Designing a minibinder for POP5

The binder covers a surface where several helices meet a stretch of β-sheet on ribonuclease P/MRP protein subunit POP5 from Apocrita. Aromatic and aliphatic side chains share this surface with lysines and glutamates.

Target sequence: MVRFKNRYITFKITLGDKSNKPLQLKITTLHVAIQQKVQQLYGDFGVAAIKAGFTAKYCNIHTKIALVKTRHGPHKFLLKAIPLINDIAGRLVSIEILYVGATLKHCFLFIKKYQQQELERVWNTLKTERERKNMENALMTLTPVMKELG

Starting binder, 71 residues: MSNKERYLKYAAMLADNFGMEDGAKEKFLKMLEDDGVTADEIKNFLRENGYDEELQEIMAMLIMSFMKKFQ

A model of the two together, with the target as the first chain:
């Protein structure tokens, strides 16, 4: 069996509107949004190029950090398409690519560091117990990963 | 909330983060109610539900870490 080189793209979704409604972020919705943007930019050629190796792997609805897997080479289509997505599930968004890694492990190590830095930045600005509990819950899903991978 | 309930709550959040379908998620959480569940059993469940080897290892490690933390 031939092993393909893979790339994992880690990115953050930021809501562009002022609504308090949660973004209905699902792996399937994310996969469709990215594929549609690739279709828009590169047509059937781009979609065919990514199809065999493109899968969405992780999507945290609390932190809005997500991760997709793709083959090396076709990942270039995703690097262009992902930051240009401005709508997910009917909501205005902006997307920033945070990290491109060769393994899933490296991406979760990056997420660990990124979230620790964000926690330090925002902890003193969280004003309600609900806000603090929500942040702790989101980080708890990654805390054992941080320990086991570090 | 009991430690078991907290553990299962975090396992449910982890399942959601990795896109587990509702039917598979229910079976997953039922399996995790057994305190004797092993990492190999978790990996086998994940493989049967379409998770590749890399995800099997990461998700099983996370679940075992939660289980240990809430003992």
């Amino acid at each position: 069996m031939v092993r393909f080189k893979n790339r994992y793209i880690t990115f953050k979704i930021t809501l562009g509107d002022k609504s308090n409604k949660p973004l209905q972020l699902k792996i399937t919705t994310l996969h469709v949004a990215i594929q549609q943007k690739v279709q828009q930019l590169y047509g059937d050629f781009g979609v065919a190029a990514i199809k065999a190796g493109f899968t969405a792997k992780y999507c945290n609805i609390h932190t809005k950090i997500a991760l997709v897997k793709t083959r090396h080479g076709p990942h270039k289509f995703l690097l262009k398409a992902i930051p240009l997505i401005n709508d997910i599930a009917g909501r205005l968004v902006s997307i920033e690519i945070l990290y491109v890694g060769a393994t899933l492990k490296h991406c979760f190590l990056f997420i660990k560091k990124y979230q620790q830095q964000e926690l330090e930045r925002v902890w003193n600005t969280l004003k309600t117990e609900r806000e603090r509990k929500n942040m702790e819950n989101a980080l708890m899903t990654l805390t054992p990963v941080m320990k086991e991978l570090g | 909330m009991s430690n078991k309930e907290r553990y299962l709550k975090y396992a449910a959040m982890l399942a959601d983060n990795f896109g587990m379908e509702d039917g598979a998620k229910e079976k997953f959480l039922k399996m995790l109610e057994d305190d004797g569940v092993t990492a190999d059993e978790i990996k086998n469940f994940l493989r049967e539900n379409g998770y590749d080897e890399e995800l099997q290892e990461i998700m099983a490690m996370l679940i075992m870490s939660f289980m240990k933390k809430f003992q």

At the start, the binder's helix 1 meets the target through Y10, M13, N17 and F18. Its loop residue D52 pairs with target K57 and K69, and its helix 4 runs from target L104 and F108 across to the region between M140 and L149. Every structure and binding effect described here is computed, not measured.

1. Does N17W make the binder bind the target better? No, predicted binding falls far below that of the starting design. In helix 1, N17 rests against target Y58 and N60 while its backbone hydrogen-bonds to the backbone of target C59. The variant cannot be placed reliably on the target. Tryptophan is probably too bulky for a spot where the two main chains come so close.

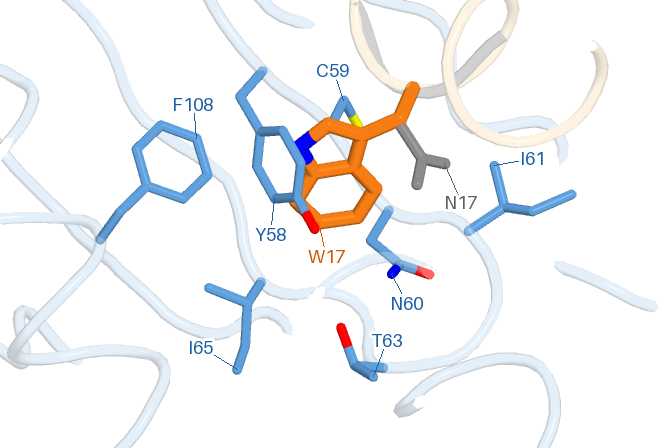
N17W is overlaid on the earlier pose, with the old side chain gray, the new one orange and target residues, including Y58, C59 and N60, blue. Here and below, any dashes link polar atoms that lie close in one sampled model; the description keeps to bonds found in a majority of the models.

2. Does L62M+K69Y help or harm binding? It helps greatly in the prediction, and this variant becomes the best design so far. Both positions lie in helix 4. L62 touches target V145, whereas M62 also reaches target F108. Y69 keeps the lysine's contact with target M140, and binder F70 now joins it there. A flexible methionine and an aromatic ring plausibly cover these nonpolar patches better, though their contributions cannot be separated.

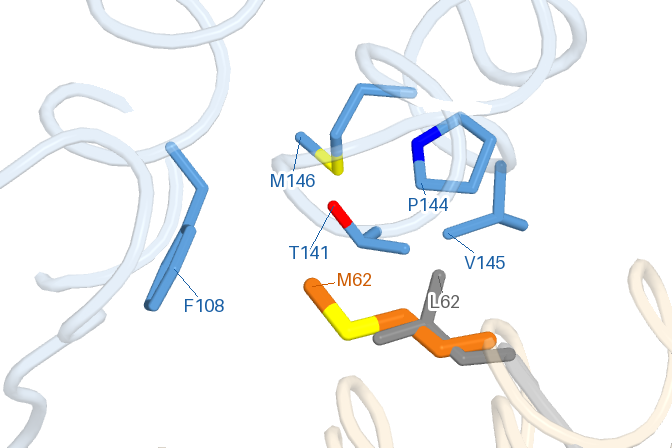
L62M is shown near target F108, T141, P144 and V145.

3. Where does K9M+M61E stand relative to the best design so far? It falls behind in predicted binding. Position 9, in helix 1, makes no lasting target contact as either residue. Position 61, in helix 4, touches target L149 before and after. A carboxylate is likely a poorer neighbor for leucine than methionine is, but K9M may also play a part.

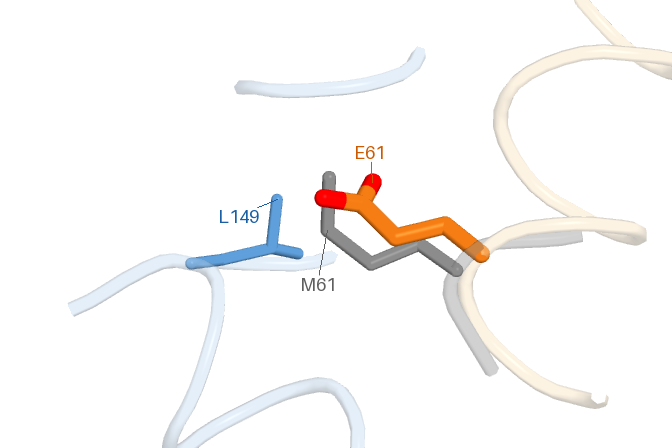
M61E is shown beside target L149.

4. Is F66E+F70L bad news for binding? Yes, modelled binding suffers. Near the end of helix 4, F66 lies against target P144 and F70 against target M140. E66 only grazes the proline, L70 has no steady partner, and binder Y69 also loses its contact with M140. The thinning of this nonpolar cluster probably explains the decline, without showing which replacement matters more.

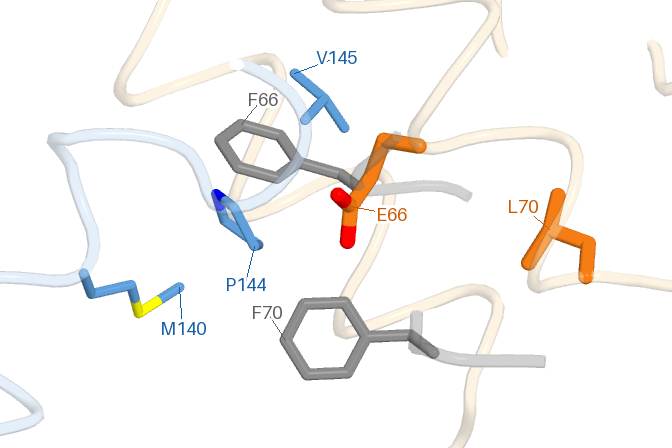
F66E+F70L is shown with target M140, P144 and V145.

5. Does F18D+M62I bind less well than the best design so far? Yes, it is predicted to bind far less well. F18, in helix 1, sits against target Y58 and F108, and M62 meets that same F108 along with target V145. No dependable pose emerges for the variant. Putting a charge beside two aromatic rings could be costly, as could trading flexible methionine for branched isoleucine.

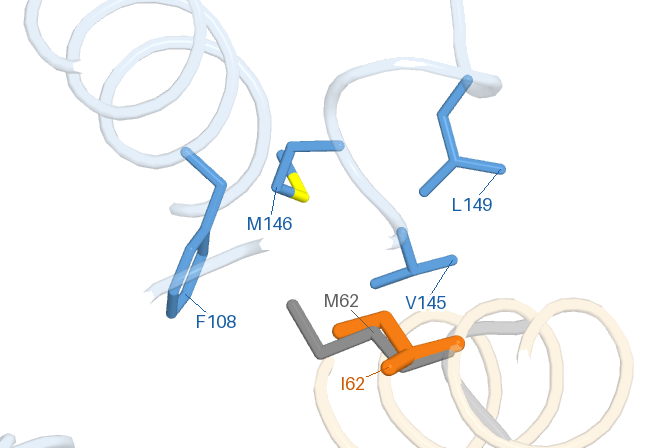
M62I is overlaid on the earlier pose near target F108, V145 and L149.

6. If the best design so far changes only by F18H+F66N, how does its affinity compare? Its expected affinity is much lower. The replacements remove the phenylalanine against target Y58 and F108 and the one against target P144. The variant's placement is too uncertain to read new contacts, but both new side chains are more polar and presumably suit those surfaces less well.

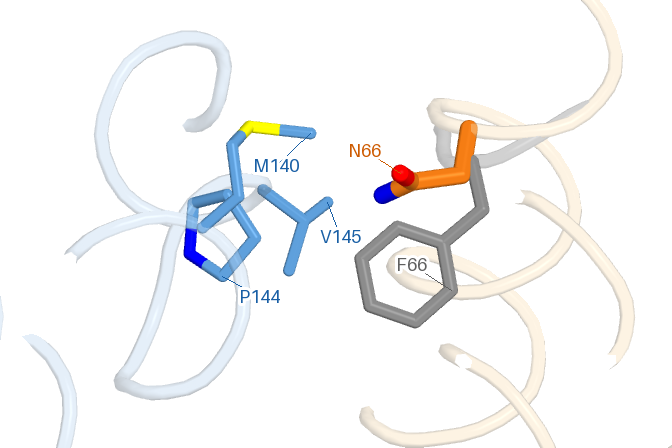
F66N is overlaid on the earlier pose near target M140, P144 and V145.

7. Does F18T improve binding? No, computed binding drops steeply, and the binder finds no convincing position on the target. Here position 18 changes alone, so replacing its phenylalanine is enough to cause a large loss. Threonine is short and partly polar, and probably cannot cover target Y58 and F108 as a broad, nonpolar ring does.

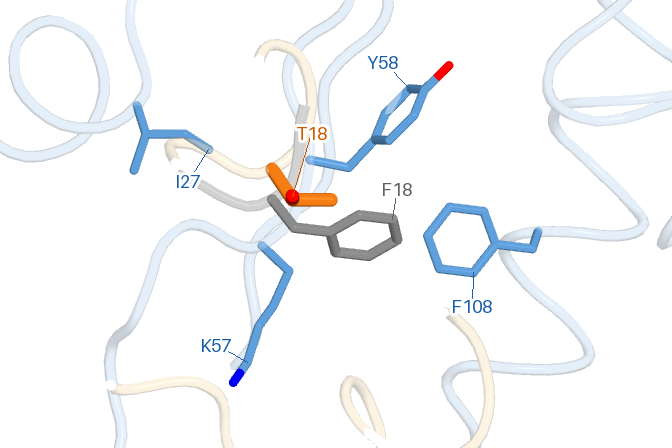
F18T is shown with target I27, K57, Y58 and F108.

8. Is M62Q+F70V a help or a harm? It does serious harm to predicted binding. M62 spans target F108 and V145, and F70 leans on target M140, while the variant's contacts remain unresolved. Glutamine has roughly methionine's length but a polar tip, and valine has much less reach than phenylalanine. Either could loosen the nonpolar packing of helix 4.

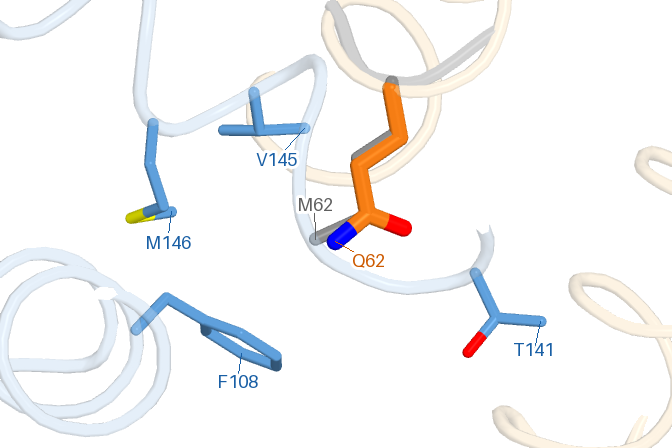
M62Q is shown near target F108, T141 and V145.

9. Where does D52P+F70Y rank against the best design so far? It ranks far behind in modelled binding. In the loop, D52 forms a salt bridge with target K57, which proline cannot do, and proline also restricts the backbone. Tyrosine adds a hydroxyl to the ring that meets target M140. With two replacements and no trustworthy pose, the cause stays open.

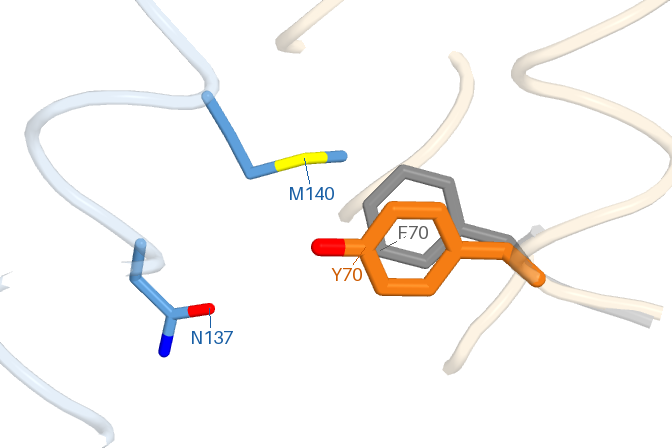
F70Y is overlaid on the earlier pose beside target N137 and M140.

10. Does M13N spell trouble for binding? No, predicted binding stays about the same, and the best design so far keeps M13. This helix 1 methionine contacts target H62 and T141, whereas asparagine only brushes target N137 and T141. Since lighter contact makes so little difference, the methionine's packing seems to contribute little.

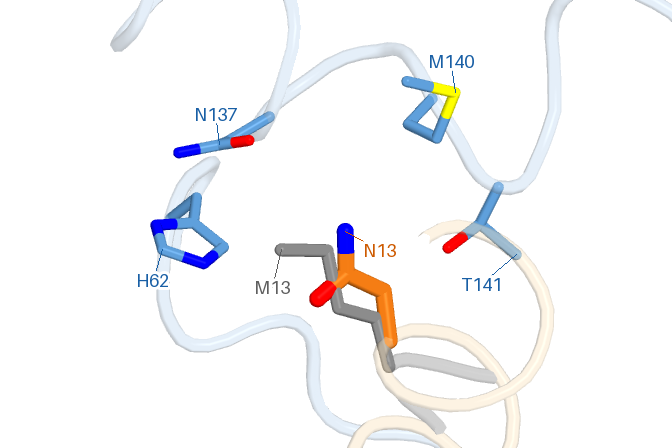
M13N is shown with target H62, N137, M140 and T141.

11. Does G19D+M61V hold the target less well than the best design so far? Yes, far less well, according to the prediction. Loop residue G19 skims target I27, and D19 presses against it more fully. V61 touches target V145 and E148 in place of L149. Elsewhere, binder Y10 gains target N137, and binder M13 loses target T141. Losing glycine's backbone freedom, placing a charge by isoleucine or shortening residue 61 could each contribute.

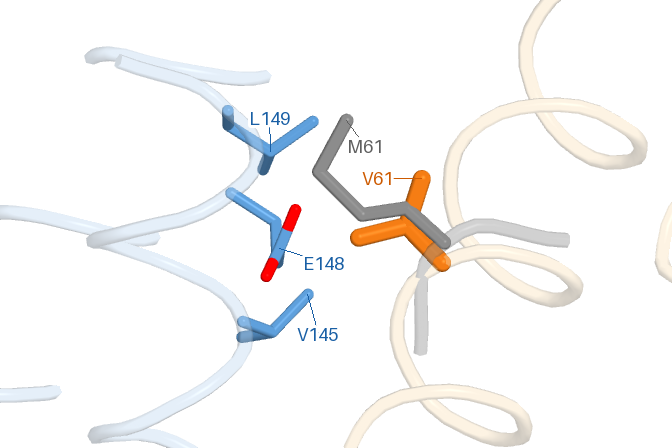
M61V is shown near target V145, E148 and L149.

12. With N17E as the only difference, how does affinity compare with the best design so far? Computed affinity is much lower. The fit of N17 against target Y58, C59 and N60 gives way to an uncertain placement. Glutamate and tryptophan differ greatly in chemistry, but both are larger than asparagine, which suggests that room is limited here.

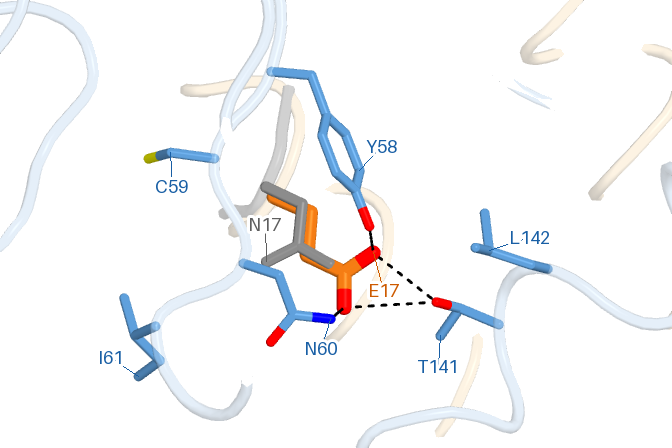
N17E is shown with target Y58, C59, N60 and I61.

13. Does M61I strengthen binding? No, the variant is predicted to bind worse. I61 keeps the methionine's contact with target L149 and adds target E148, so the contacts alone do not explain the loss. One possibility is that a side chain branched close to the backbone adapts less easily to this surface.

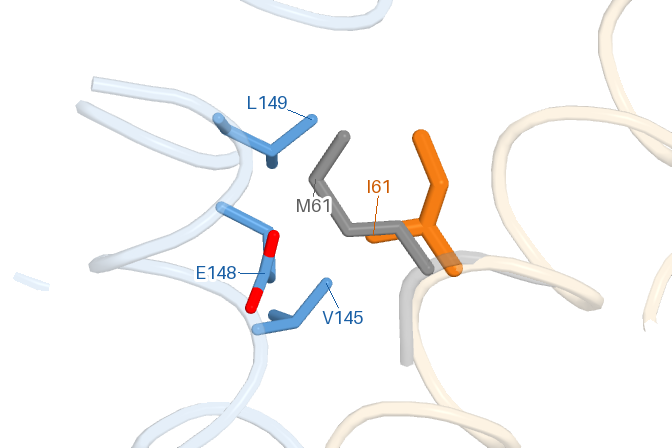
M61I is shown beside target V145, E148 and L149.

14. Does N17W help or harm now that the binder carries L62M+K69Y? It again harms predicted binding severely. As before, the asparagine sits against target Y58 and N60, with a backbone hydrogen bond to target C59, and the tryptophan variant has no reliable pose. The changes in helix 4 evidently do not make up for a poor fit in helix 1.

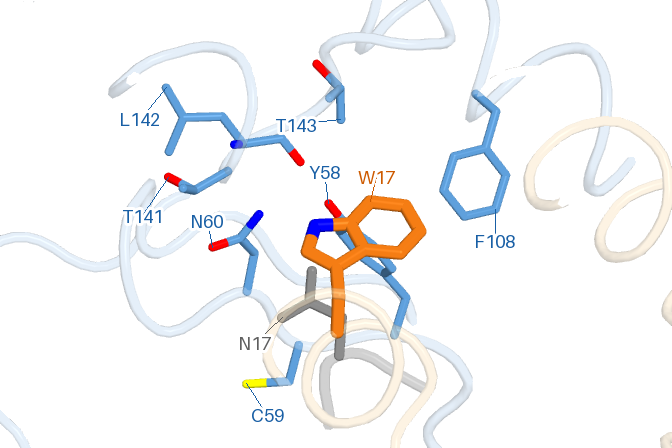
N17W is overlaid on the earlier pose near target Y58, C59, N60 and F108.

15. Where does L55E stand next to the best design so far? It moves ahead in predicted binding and is carried forward. In helix 4, L55 contacts target K57 and L104. E55 gives up L104 but stays against K57 and forms a salt bridge with it. Glutamate can lie along a lysine's hydrocarbon stem while pairing with its charged tip, which apparently outweighs the lost nonpolar contact.

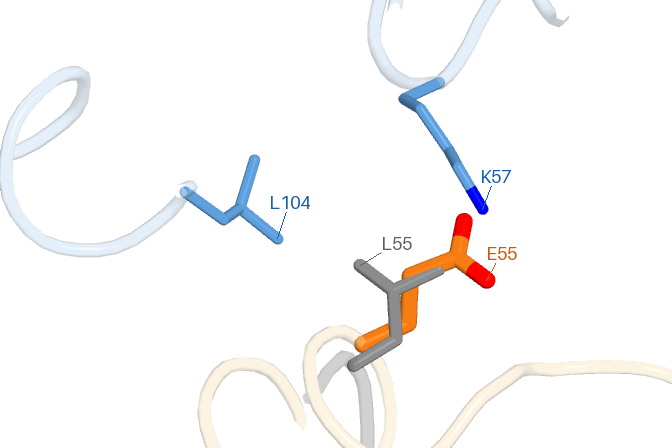
L55E is shown with target K57 and L104.

16. Is L14T+F66L bad news for binding? No, modelled binding rises, and this variant becomes the best design so far. Position 14, in helix 1, has no persistent target contact before or after. F66 rests on target T141 and P144, while L66 only lightly meets target M140 and P144. These contacts do not account for the gain, and neither replacement can be credited alone.

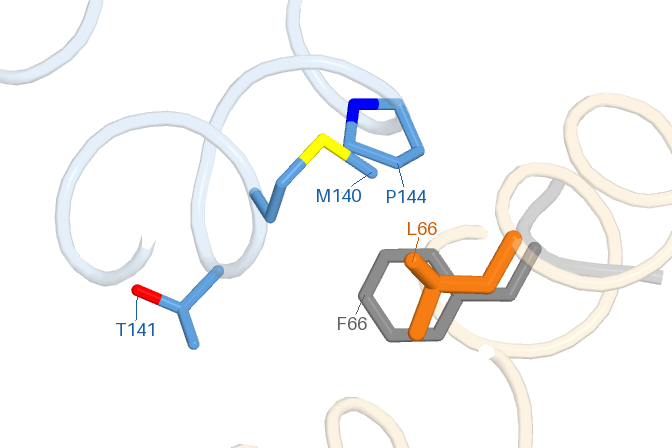
F66L is shown near target M140, T141 and P144.

17. Does F18S bind less well than the best design so far? Yes, its predicted binding is far weaker. Where F18 lies against target Y58 and F108, S18 makes only glancing contact with target I27 and K57. Binder M13 also loses touch with target N137. Like threonine, serine seems too small and polar to stand in for the ring.

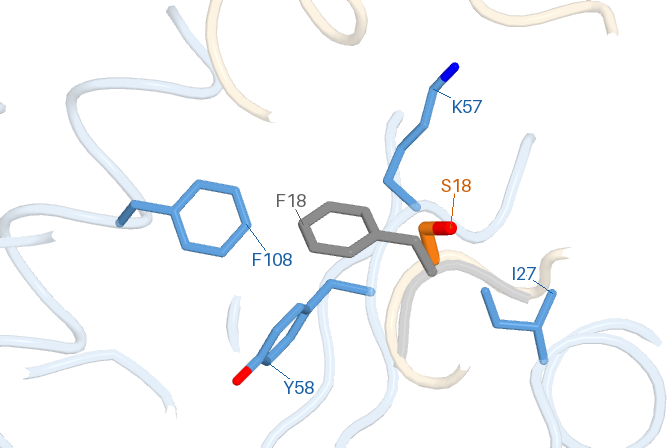
F18S is shown with target I27, K57, Y58 and F108.

18. If M61E+Y69R is added to the best design so far, what happens to affinity? It is expected to be much lower. M61 contacts target E148 and L149, and Y69 contacts target M140. The variant adopts a different pose, with E61 in a salt bridge to target K113 and R69 against target E120. Two charged side chains may suit the original site poorly, especially a glutamate next to target E148, and the new contacts do not appear to compensate.

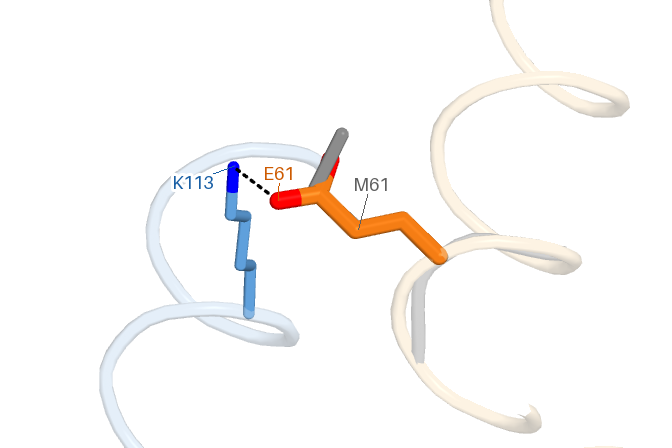
M61E is shown beside target K113, with the old binder overlaid on the new pose.

The best design overall is variant 16, which differs from the start by L14T+L55E+L62M+F66L+K69Y. It is predicted to bind far better than the starting design, and its interface is modelled with confidence.

Final sequence: MSNKERYLKYAAMTADNFGMEDGAKEKFLKMLEDDGVTADEIKNFLRENGYDEEEQEIMAMMIMSLMKYFQ

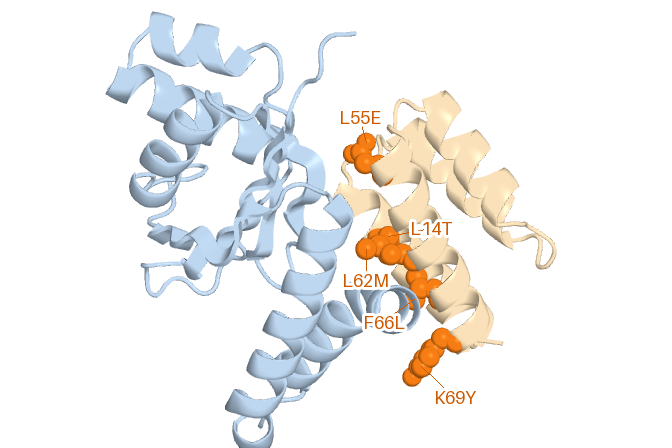
The whole final complex shows the target in pale blue and the binder in pale orange, with side chains that differ from the start as orange spheres.

The predictions favor a binder anchored around target Y58 and F108. In helix 1, that means a compact asparagine at 17, whose backbone bonds to target C59, and phenylalanine at 18. In helix 4, they favor methionine at 61 against target E148 and L149. They also favor M62 and Y69, tested as a pair, with M62 spanning target F108 and V145 and Y69 joining binder F70 on target M140.

Charge is favored where it has a partner: binder D52 and E55 both pair with target K57, and D52 also reaches target K69. Binder Y10 meets target E136 and M140, E54 hydrogen-bonds to target Y8 and the L104 backbone, and I58 covers target L104, K105 and F108, though no variant tests these positions. There is some freedom at binder position 13, which accepts asparagine, and at 66, which accepts leucine alongside L14T.

The predictions argue against larger side chains at binder position 17, small or polar ones at 18, and isoleucine at 61. Less certainly, because the evidence comes from paired replacements, they also discourage losing G19 or D52, shrinking F70, or putting charged or strongly polar side chains at 61, 62, 66 and 69.